# Improving a Nanobody Against an SGNH/GDSL Hydrolase Family Protein, One Mutation at a Time

The target is an SGNH/GDSL hydrolase family protein from a Clostridiales bacterium.

Target sequence: MIKILFQGDSITDAGRDRQNPRHLGGEASYPLYAAEYVRRAFPDVEFDFLNLGIGGDELWQLEARWQRDCIDLSPDIVSVLIGINDTWHRVDQKREFVPDNEWGNMYACMLGEVKDKTDAKIIIIEEFLLYVPDKETAFRPDVNNKIGVTRAIARRFADAYVPADGLFAAASVKAPPTHWAADGVHPTPDGARLLGKAWAEAAAPIIKELIEKKAK

Starting nanobody, numbered sequentially along the chain: QVQLVESGGGSVQAGGSLRLSCAASGYTDNIAFTAWFRQAPGKGDERVAVINGRGTYTNYADSVKGRFTISQDNAKNTVYLQMNSLKPEDTALYYCASVGKSSRRRKYSNWGQGTQVTVSS

Predicted structure:
């Protein structure tokens, strides 16, 4: 059995039942679609998929629950998508500045814990923003900064990387940006399917390695 | 609510050391972060060090890196600031503050009253 943990905020939470970690979410849940694609690609493998996304979480809130909601679970794969609320709350609330390097240092510490205390493989999903005029103006500069930090973190810690901002930029050539996320942040069902498929493709080599290890 | 009380301030010669304590009481399990701030005469507040409740993450202002160490003893609900190689420019009112886990945003909402540190030439 391969245990896969999805972690993050509302984009990961996506209508899940918070009393049941195995409820992967509603129609706009990329974890739900990622699991569907993975099961179809590996039909003879037993998977335990967990979704512990919490709507509204910034990185520090994910960190505050990291022991209980990641380290103690010792998953075979942990997937992280986090950062948009750090941008959103700074913009909306005009509050305390957290430098990008401090934000990145916390993220690095969390992933270092995974490497030191578990055998989990790490998949990082890049922050993304679909074009919506007022959000583009207000959020895009900080999202770009965080993407830069997240890419550097991924080079150090990730076993696979989902370049979601670029993925949705490419998708936006073929359909309006709001087709993929009406508010620019929360995927539609089609946006979630696209992200879930990309996740499953990034995870497949890792899953194949894990199958080979566990067969011994 | 969380209440924070600082102690350990005083006067010391340049090159000396002091250890500050920030004792927490109340709903201390709700503390996500504790930070030390200082306010020098005629200057704004500076966050000099921060530690998370789990003790797995620390961060320091560039001005104190290598000289100051933040730590905690969760059994005593106390966060410490060990200040070594003190300089006259470290003279300030030092105070601690915390962020709650249940806060909707990272905002320091509980503040101590402060303890004075004076460093002589």
């Amino acid at each position: 059995m391969i245990k896969i943990l999805f972690q993050g905020d509302s984009i990961t939470d996506a209508g899940r039942d918070r009393q049941n970690p195995r409820h992967l979410g509603g129609e706009a849940s990329y974890p739900l679609y990622a699991a569907e694609y993975v099961r179809r690609a590996f039909p003879d493998v037993e998977f335990d998929f967990l979704n512990l996304g919490i709507g509204g979480d910034e990185l520090w809130q994910l960190e505050a629950r990291w022991q209980r909601d990641c380290i103690d679970l010792s998953p075979d794969i942990v997937s992280v998508l986090i950062g948009i609320n750090d941008t959103w709350h700074r913009v909306d609330q005009k509050r305390e500045f957290v430098p990008d390097n401090e934000w990145g240092n916390m993220y690095a510490c969390m992933l270092g814990e995974v490497k030191d205390k578990t055998d989990a493989k790490i998949i990082i999903i890049e922050e993304f923003l679909l074009y919506v005029p007022d959000k583009e103006t207000a959020f895009r500069p900080d999202v770009n900064n965080k993407i830069g930090v997240t890419r550097a973190i991924a080079r150090r810690f990730a076993d696979a990387y989902v370049p979601a901002d670029g993925l949705f930029a490419a998708a936006s050539v073929k359909a309006p940006p709001t087709h993929w996320a009406a508010d620019g942040v929360h995927p539609t069902p089609d946006g979630a399917r696209l992200l879930g498929k990309a996740w499953a493709e990034a995870a497949a080599p890792i899953i194949k390695e894990l199958i080979e290890k566990k067969a011994k | 609510q969380v209440q924070l009380v600082e102690s350990g301030g005083g006067s010391v010669q340049a090159g000396g050391s002091l250890r500050l304590s920030c004792a927490a009481s109340g709903y201390t399990d709700n503390i996500a972060f504790t930070a030390w701030f200082r306010q020098a005469p005629g200057k704004g507040d500076e966050r000099v060090a921060v530690i998370n409740g789990r003790g797995t993450y620390t961060n320091y202002a560039d001005s104190v890196k290598g000289r100051f160490t933040i730590s905690q003893d969760n059994a005593k609900n106390t966060v410490y600031l060990q200040m070594n190689s003190l300089k006259p420019e470290d003279t300030a009112l030092y105070y601690c503050a915390s962020v709650g886990k249940s806060s909707r945003r990272r905002k320091y909402s509980n503040w101590g009253q402060g303890t004075q540190v004076t460093v002589s030439s």

Both the structures and the changes in binding described here were computed by a model judging predicted interfaces; none was measured.

## 1. Tyr108 to Arg

In the presence of Tyr108 to Arg, predicted binding to the target appeared greatly diminished. Tyr108 sits in the binder's CDR3, where it had rested against the target's Glu96. With arginine there, the model could not settle on a reliable placement for the mutant, so no new contacts can be read. Charge alone does not explain this, since a positive side chain might have been expected to suit Glu96. The starting design remained the current lead, with Tyr108 in place.

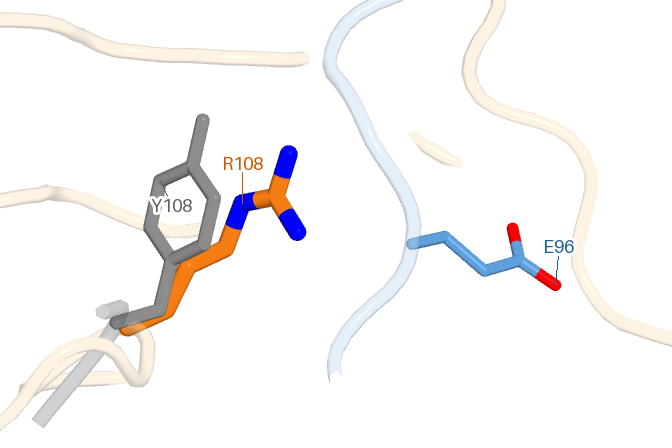
Close-up of Tyr108 to Arg, with the old side chain in gray, the new one in orange and the target's Glu96 in blue. Each close-up shows one of several predicted models, with close polar atoms joined by dashes; the text goes by what most predictions agree on, which may be fewer bonds.

## 2. Arg106 to Phe

If the binder was edited by Arg106 to Phe, it was predicted to bind the target more strongly. Arg106, also in CDR3, had lain against the target's Trp60 and formed a salt bridge with its Glu102. Phe106 kept the contact with Trp60 but gave up the salt bridge. Meanwhile, the binder's Arg105 came close to the target's Arg95, a pairing of like charges that would not be expected to help. A likely reason for the gain is that a nonpolar aromatic ring suits Trp60 better than a charged chain does. Glu102 also still had a salt-bridge partner in the binder's Arg47. Phe106 was carried forward into the current lead.

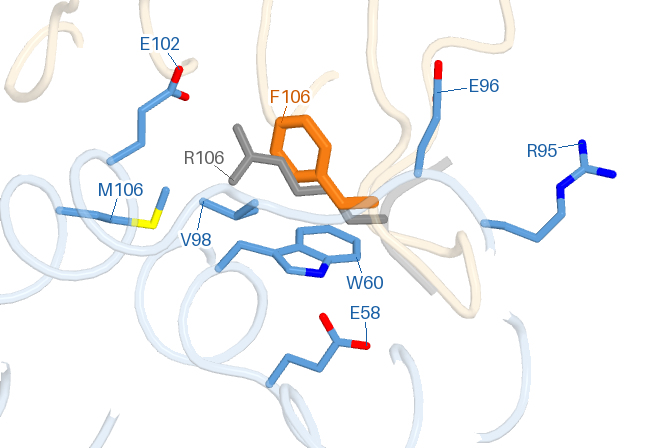
Close-up of Arg106 to Phe, with the target's Glu58, Trp60, Arg95, Glu96, Val98, Glu102 and Met106.

## 3. Tyr57 to Asn

The Tyr57 to Asn mutant was predicted to bind the target more tightly than the current lead. Tyr57, in CDR2, had packed against the target's Asn105 and Met106. The shorter Asn57 touched Cys109 instead. Nearby, the binder's Asn59 exchanged a hydrogen bond with Glu102 for one with Asn105. The mutation removed a large aromatic side chain without adding any obvious strong contact, so the gain may reflect a better fit for a small, polar residue among these helical target residues. Asn57 joined Phe106 in the current lead.

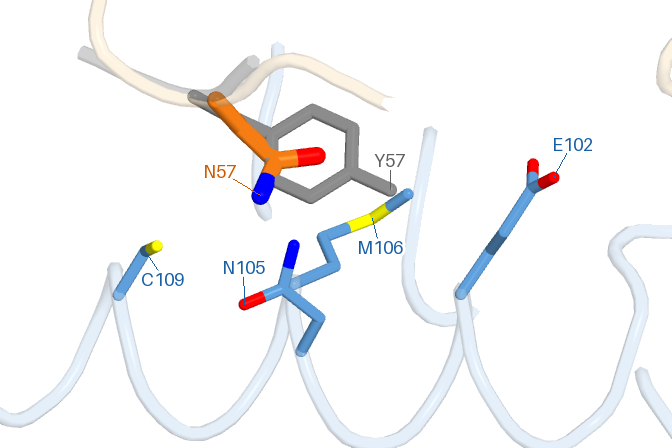
Close-up of Tyr57 to Asn, with the target's Glu102, Asn105, Met106 and Cys109.

## 4. Arg54 to Ala

In comparison to the current lead, the binder carrying Arg54 to Ala showed a large predicted loss of affinity for the target. Arg54, in CDR2, had formed salt bridges with two target glutamates, Glu63 and Glu113, and its side chain had also hydrogen-bonded to the backbone of Glu63. These contacts came despite the nearby positive charge of the target's Lys117. Alanine can make neither the salt bridges nor the side-chain hydrogen bond, and the model found no dependable placement for the mutant. Losing the positive charge between two acidic residues is the probable cause. Arg54 was retained.

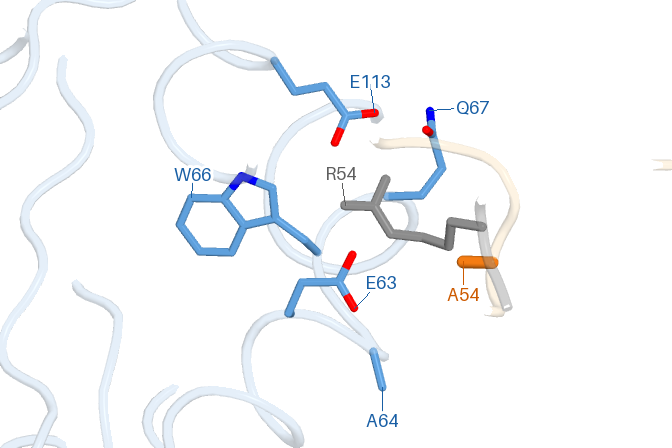
Close-up of Arg54 to Ala, with the target's Glu63, Ala64, Trp66, Gln67 and Glu113.

## 5. Asn59 to His

In the presence of Asn59 to His, predicted binding to the target appeared diminished. Asn59, in CDR2, had touched the target's Glu102 and hydrogen-bonded to Asn105. His59 stayed against Glu102 and formed a hydrogen bond with it, but the bond to Asn105 was gone. One hydrogen bond had thus replaced another, so the count of contacts does not account for the loss; the bulkier ring may simply have fitted less well. The current lead kept Asn59.

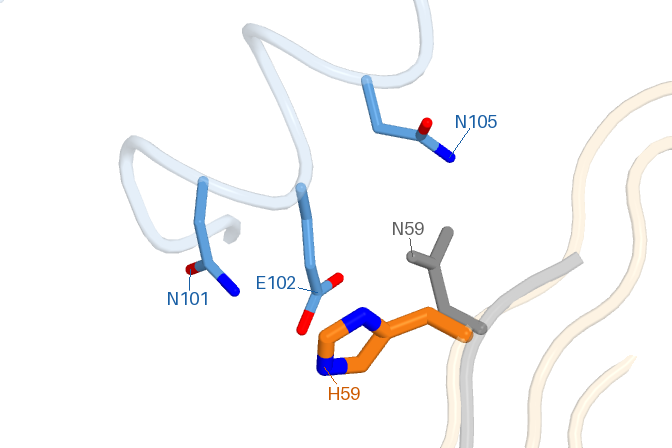
Close-up of Asn59 to His, with the target's Asn101, Glu102 and Asn105.

## 6. Arg54 to Phe

If the binder was edited by Arg54 to Phe, it was predicted to bind the target far less strongly. This mutation returned to the arginine that bridged the target's Glu63 and Glu113. Phenylalanine offers bulk and an aromatic ring, but no charge and no side-chain hydrogen bond. Once more, no trustworthy arrangement of the complex emerged. Size without charge was apparently no substitute beside two glutamates. Arg54 stayed in the current lead.

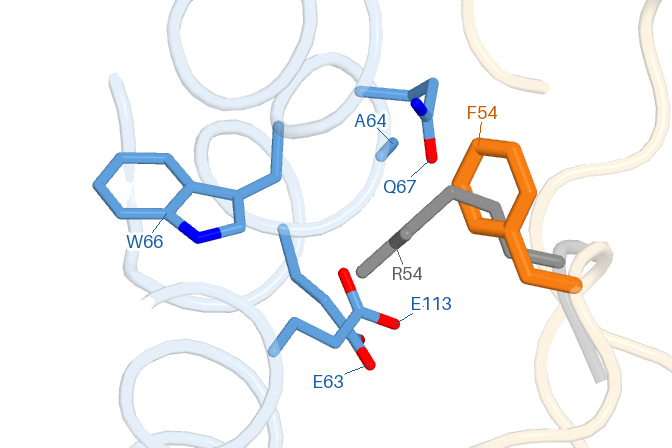
Close-up of Arg54 to Phe, with the target's Glu63, Ala64, Trp66, Gln67 and Glu113.

## 7. Thr58 to Tyr

The Thr58 to Tyr mutant was predicted to bind the target more tightly than the current lead. Thr58, in CDR2, had made only marginal contact with the target's Asn105. In the mutant, the backbone of Tyr58, not its side chain, hydrogen-bonded to Asn105.

The surroundings shifted too. The binder's Phe33 moved from Trp60 to Glu63, Arg54 gained contact with Gln67, and Thr56 formed a hydrogen bond with Glu113. In exchange, Ala32 left Trp60 and Asn59 left Glu102. Since the tyrosine side chain had no listed contact of its own, the benefit may have come through this rearrangement. Tyr58 was carried forward with Phe106 and Asn57.

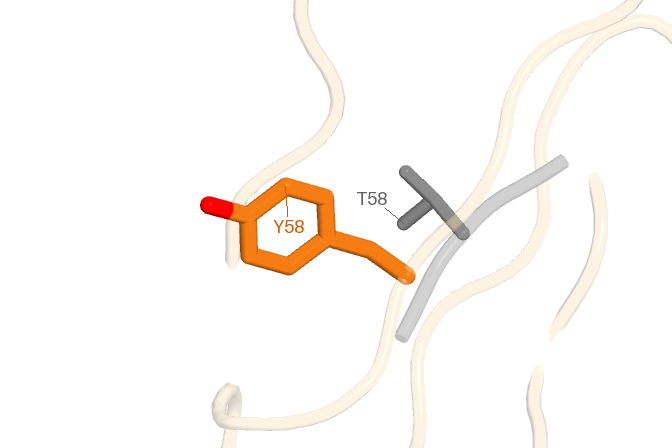
Close-up of Thr58 to Tyr, with no target residue near enough to be drawn.

## 8. Tyr58 to Trp

In comparison to the current lead, the binder carrying Tyr58 to Trp showed a large predicted loss of affinity for the target. The backbone hydrogen bond to the target's Asn105 survived, so it cannot explain the drop. Around it, Phe33 went back from Glu63 to Trp60, Arg54 lost its contact with Gln67, and Thr56 lost its hydrogen bond to Glu113. New contacts from Asn57 to Asn105 and from Asn59 to Glu102 did not compensate. The larger tryptophan may have disturbed the loop arrangement seen with tyrosine. Tyr58 was kept.

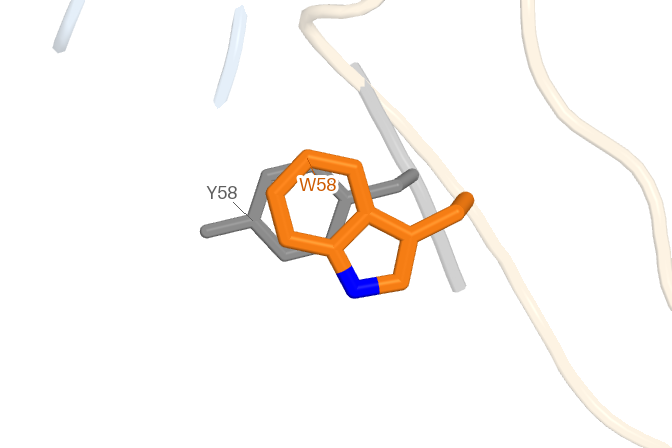
Close-up of Tyr58 to Trp, with no target residue near enough to be drawn.

## 9. Phe106 to Leu

In the presence of Phe106 to Leu, predicted binding to the target appeared diminished. Leu106 still lay against the target's Trp60, as Phe106 had, but without an aromatic ring. Elsewhere, Phe33 shifted from Glu63 to Trp60, while Asn57 lost its contact with Glu63 and its hydrogen bond to the backbone of Met106, bonding to Asn105 instead. Leucine is nonpolar as well, so the loss suggests that the aromatic ring itself matters beside Trp60. Phe106 stayed in the current lead.

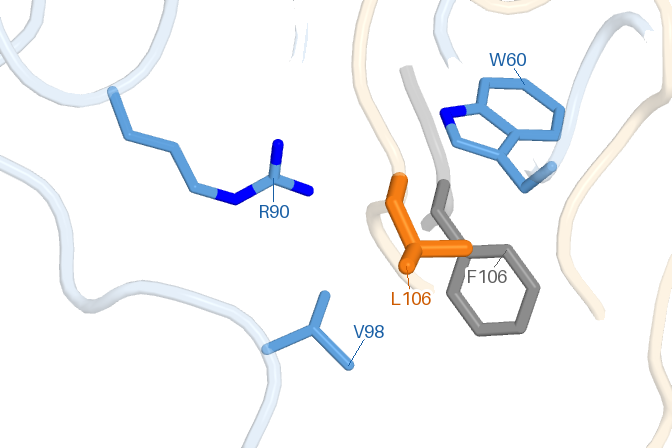
Close-up of Phe106 to Leu, with the target's Trp60, Arg90 and Val98.

## 10. Thr56 to Ala

If the binder was edited by Thr56 to Ala, it was predicted to bind the target far less strongly. Thr56, in CDR2, had hydrogen-bonded to the target's Glu113 and lain against it. Ala56 was left with only faint contact with Glu113 and Cys109. Asn57 also lost its contact with Glu63 and its hydrogen bond to the backbone of Met106. Alanine lacks threonine's hydroxyl group, so the missing hydrogen bond to Glu113 is a reasonable explanation. Thr56 was retained.

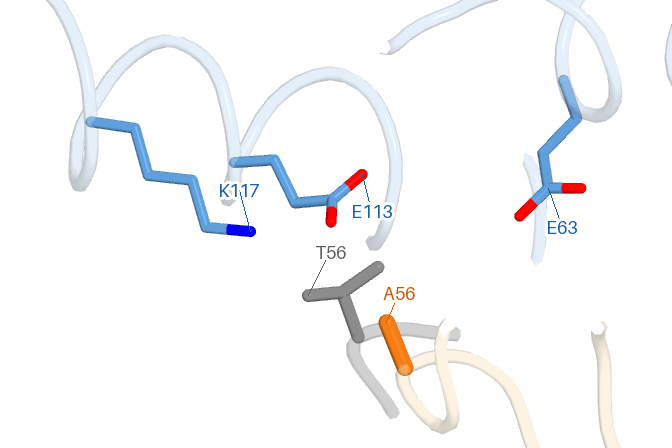
Close-up of Thr56 to Ala, with the target's Glu63, Glu113 and Lys117.

## 11. Asn59 to Lys

The Asn59 to Lys mutant was predicted to bind the target much less tightly than the current lead. Asn59 had by now settled against the target's Asn105. Lys59 turned to Glu102 and formed a salt bridge with it, which looks favorable in isolation. However, the binder's Arg47 lost its own salt bridge with Glu102, and Asn52 lost its packing against Glu63. The new positive charge probably displaced an existing one instead of adding to it. The current lead kept Asn59.

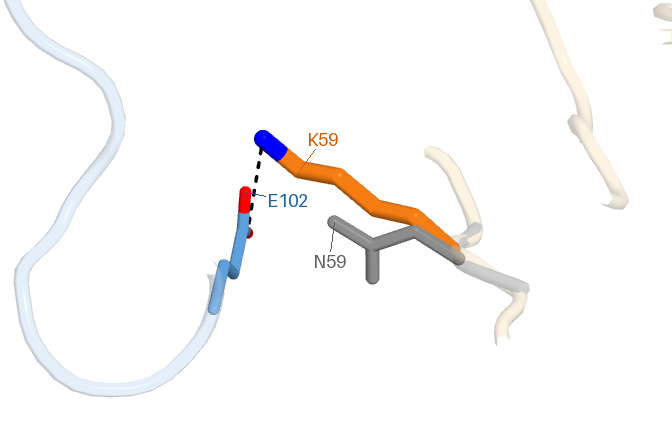
Close-up of Asn59 to Lys, with the old binder laid onto the new pose and the target's Glu102 shown.

## 12. Arg54 to Gln

In comparison to the current lead, the binder carrying Arg54 to Gln showed a large predicted loss of affinity for the target. Arg54 still bridged Glu63 and Glu113, bonded to the backbone of Glu63, and now also touched Gln67. Glutamine is polar and can form hydrogen bonds, but it carries no charge. The model again gave no placement worth relying on. Polarity alone seemed insufficient where arginine had faced two acidic residues. Arg54 was kept.

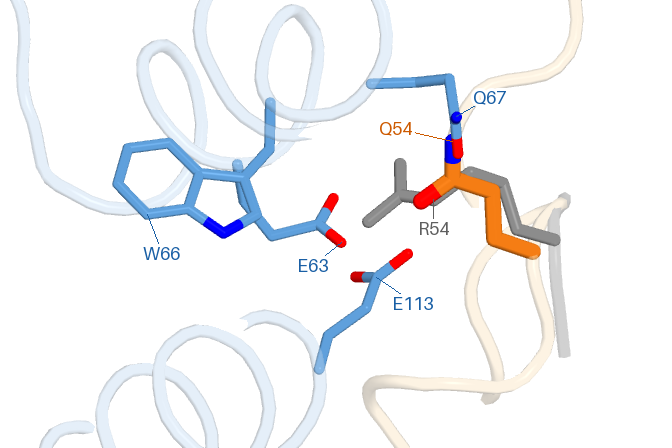
Close-up of Arg54 to Gln, with the mutant laid onto the earlier design's pose and the target's Glu63, Trp66, Gln67 and Glu113 shown.

## 13. Phe33 to His

In the presence of Phe33 to His, predicted binding to the target appeared diminished. Phe33, in CDR1, had packed against the target's Glu63 and Met106. His33 only grazed those two residues and Trp60. The hydrogen bond from Thr56 to Glu113 disappeared, as did the contacts of Arg54 with Gln67 and Asn57 with Glu63. Ala32 regained Trp60, and Asn59 regained Glu102 and bonded to Asn105. The smaller, more polar ring probably filled the space near Met106 less well. Phe33 was retained.

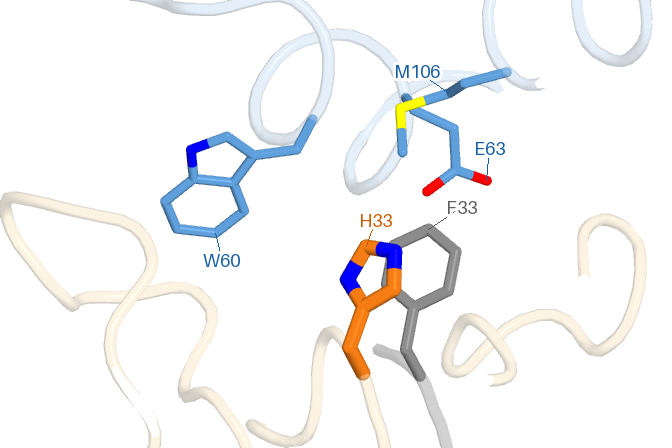
Close-up of Phe33 to His, with the target's Trp60, Glu63 and Met106.

## 14. Asn52 to Tyr

If the binder was edited by Asn52 to Tyr, it was predicted to bind the target far less strongly. Asn52, in CDR2, had packed against the target's Glu63 and hydrogen-bonded to it. The mutant yielded no reliable interface, so tyrosine's own contacts are unknown. Its much larger side chain may not have fitted in the space asparagine occupied. Asn52 stayed in the current lead.

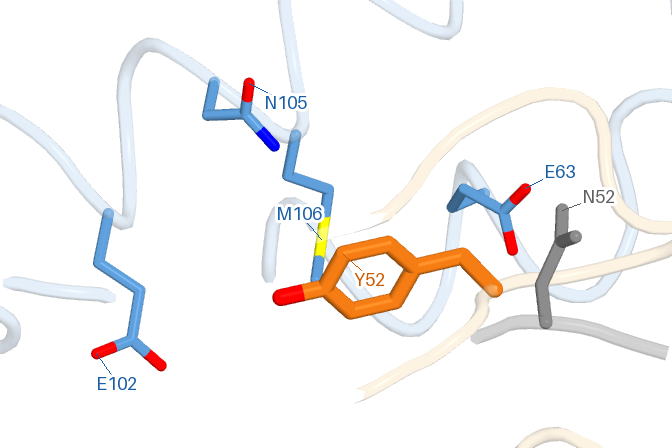
Close-up of Asn52 to Tyr, with the mutant laid onto the earlier design's pose and the target's Glu63, Glu102, Asn105 and Met106 shown.

## 15. Asn52 to His

The Asn52 to His mutant was predicted to bind the target much less tightly than the current lead. The same asparagine, with its hydrogen bond to Glu63, was replaced here by a ring smaller than tyrosine's. Histidine can also form hydrogen bonds, yet the model still could not place the mutant with any assurance. Bulk is again a possible cause, since both rings are larger than asparagine's side chain. Asn52 was kept.

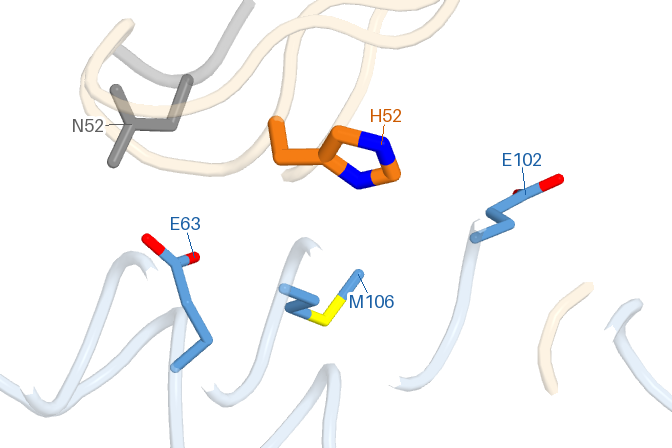
Close-up of Asn52 to His, with the target's Glu63, Glu102 and Met106.

## 16. Asn57 to Tyr

In comparison to the current lead, the binder carrying Asn57 to Tyr showed a large predicted loss of affinity for the target. This mutation restored the starting residue, but now beside Phe106 and Tyr58. Asn57 had touched Glu63, Met106 and Cys109 and bonded to the backbone of Met106. Tyr57 packed against Asn105, Met106 and Cys109 and hydrogen-bonded to Glu102. Yet Thr56 lost its bond to Glu113, and the backbone of Tyr58 lost its bond to Asn105. The bulkier side chain probably upset its neighbors in CDR2. Asn57 was retained.

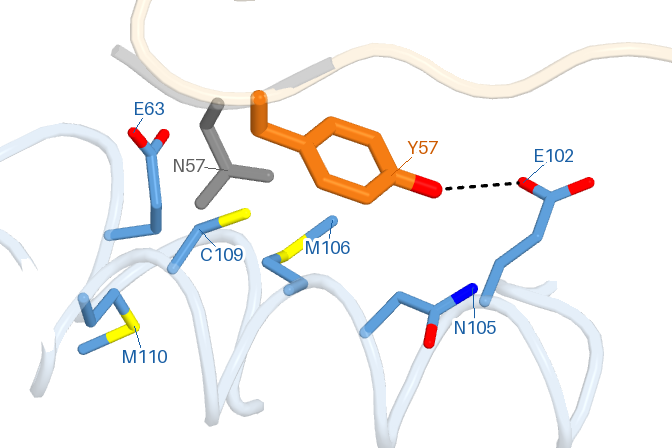
Close-up of Asn57 to Tyr, with the target's Glu63, Glu102, Asn105, Met106, Cys109 and Met110.

## The overall best design

The best design carried three mutations: Arg106 to Phe, Tyr57 to Asn and Thr58 to Tyr. Its predicted binding was far better than that of the starting nanobody.

Final nanobody sequence: QVQLVESGGGSVQAGGSLRLSCAASGYTDNIAFTAWFRQAPGKGDERVAVINGRGTNYNYADSVKGRFTISQDNAKNTVYLQMNSLKPEDTALYYCASVGKSSRRFKYSNWGQGTQVTVSS

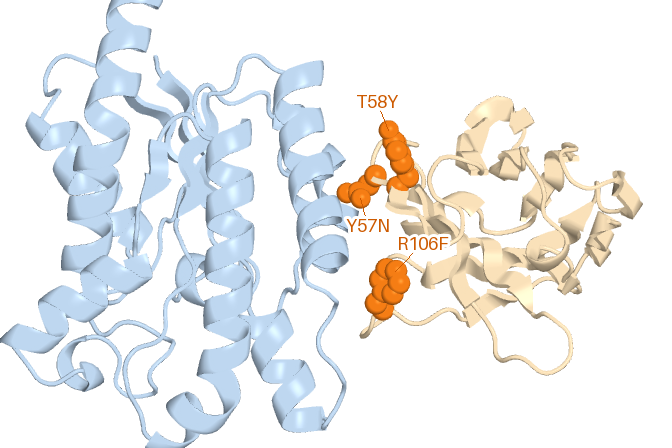
The whole final complex, with the target in pale blue, the binder in pale orange and the side chains that differ from the start as orange spheres.

## What this target wants from a binder

The predictions favored a CDR2 that meets the target's acidic helical surface with precise, mostly compact polar contacts. Position 54 called for arginine between Glu63 and Glu113; alanine, phenylalanine and glutamine all fared far worse. Position 52 favored asparagine against Glu63 over either larger ring, and position 56 favored threonine, whose hydrogen bond reached Glu113.

At position 57, asparagine was preferred to tyrosine in both backgrounds tested. At 59, asparagine outdid histidine and lysine, so a new contact with Glu102 was no guarantee of improvement, particularly with Arg47 already there. Position 58 favored tyrosine over threonine and tryptophan, though the contacts do not fully show why.

Around Trp60, the predictions favored an aromatic, nonpolar residue at 106: phenylalanine surpassed both arginine and leucine. Phenylalanine also suited position 33 better than histidine, near Glu63 and Met106. At 108, tyrosine was much preferred to arginine, for reasons that remain unclear.

The changes to avoid, then, are those that remove the charge at 54, add bulk at 52 or 57, or bring a second positive charge to Glu102 from position 59.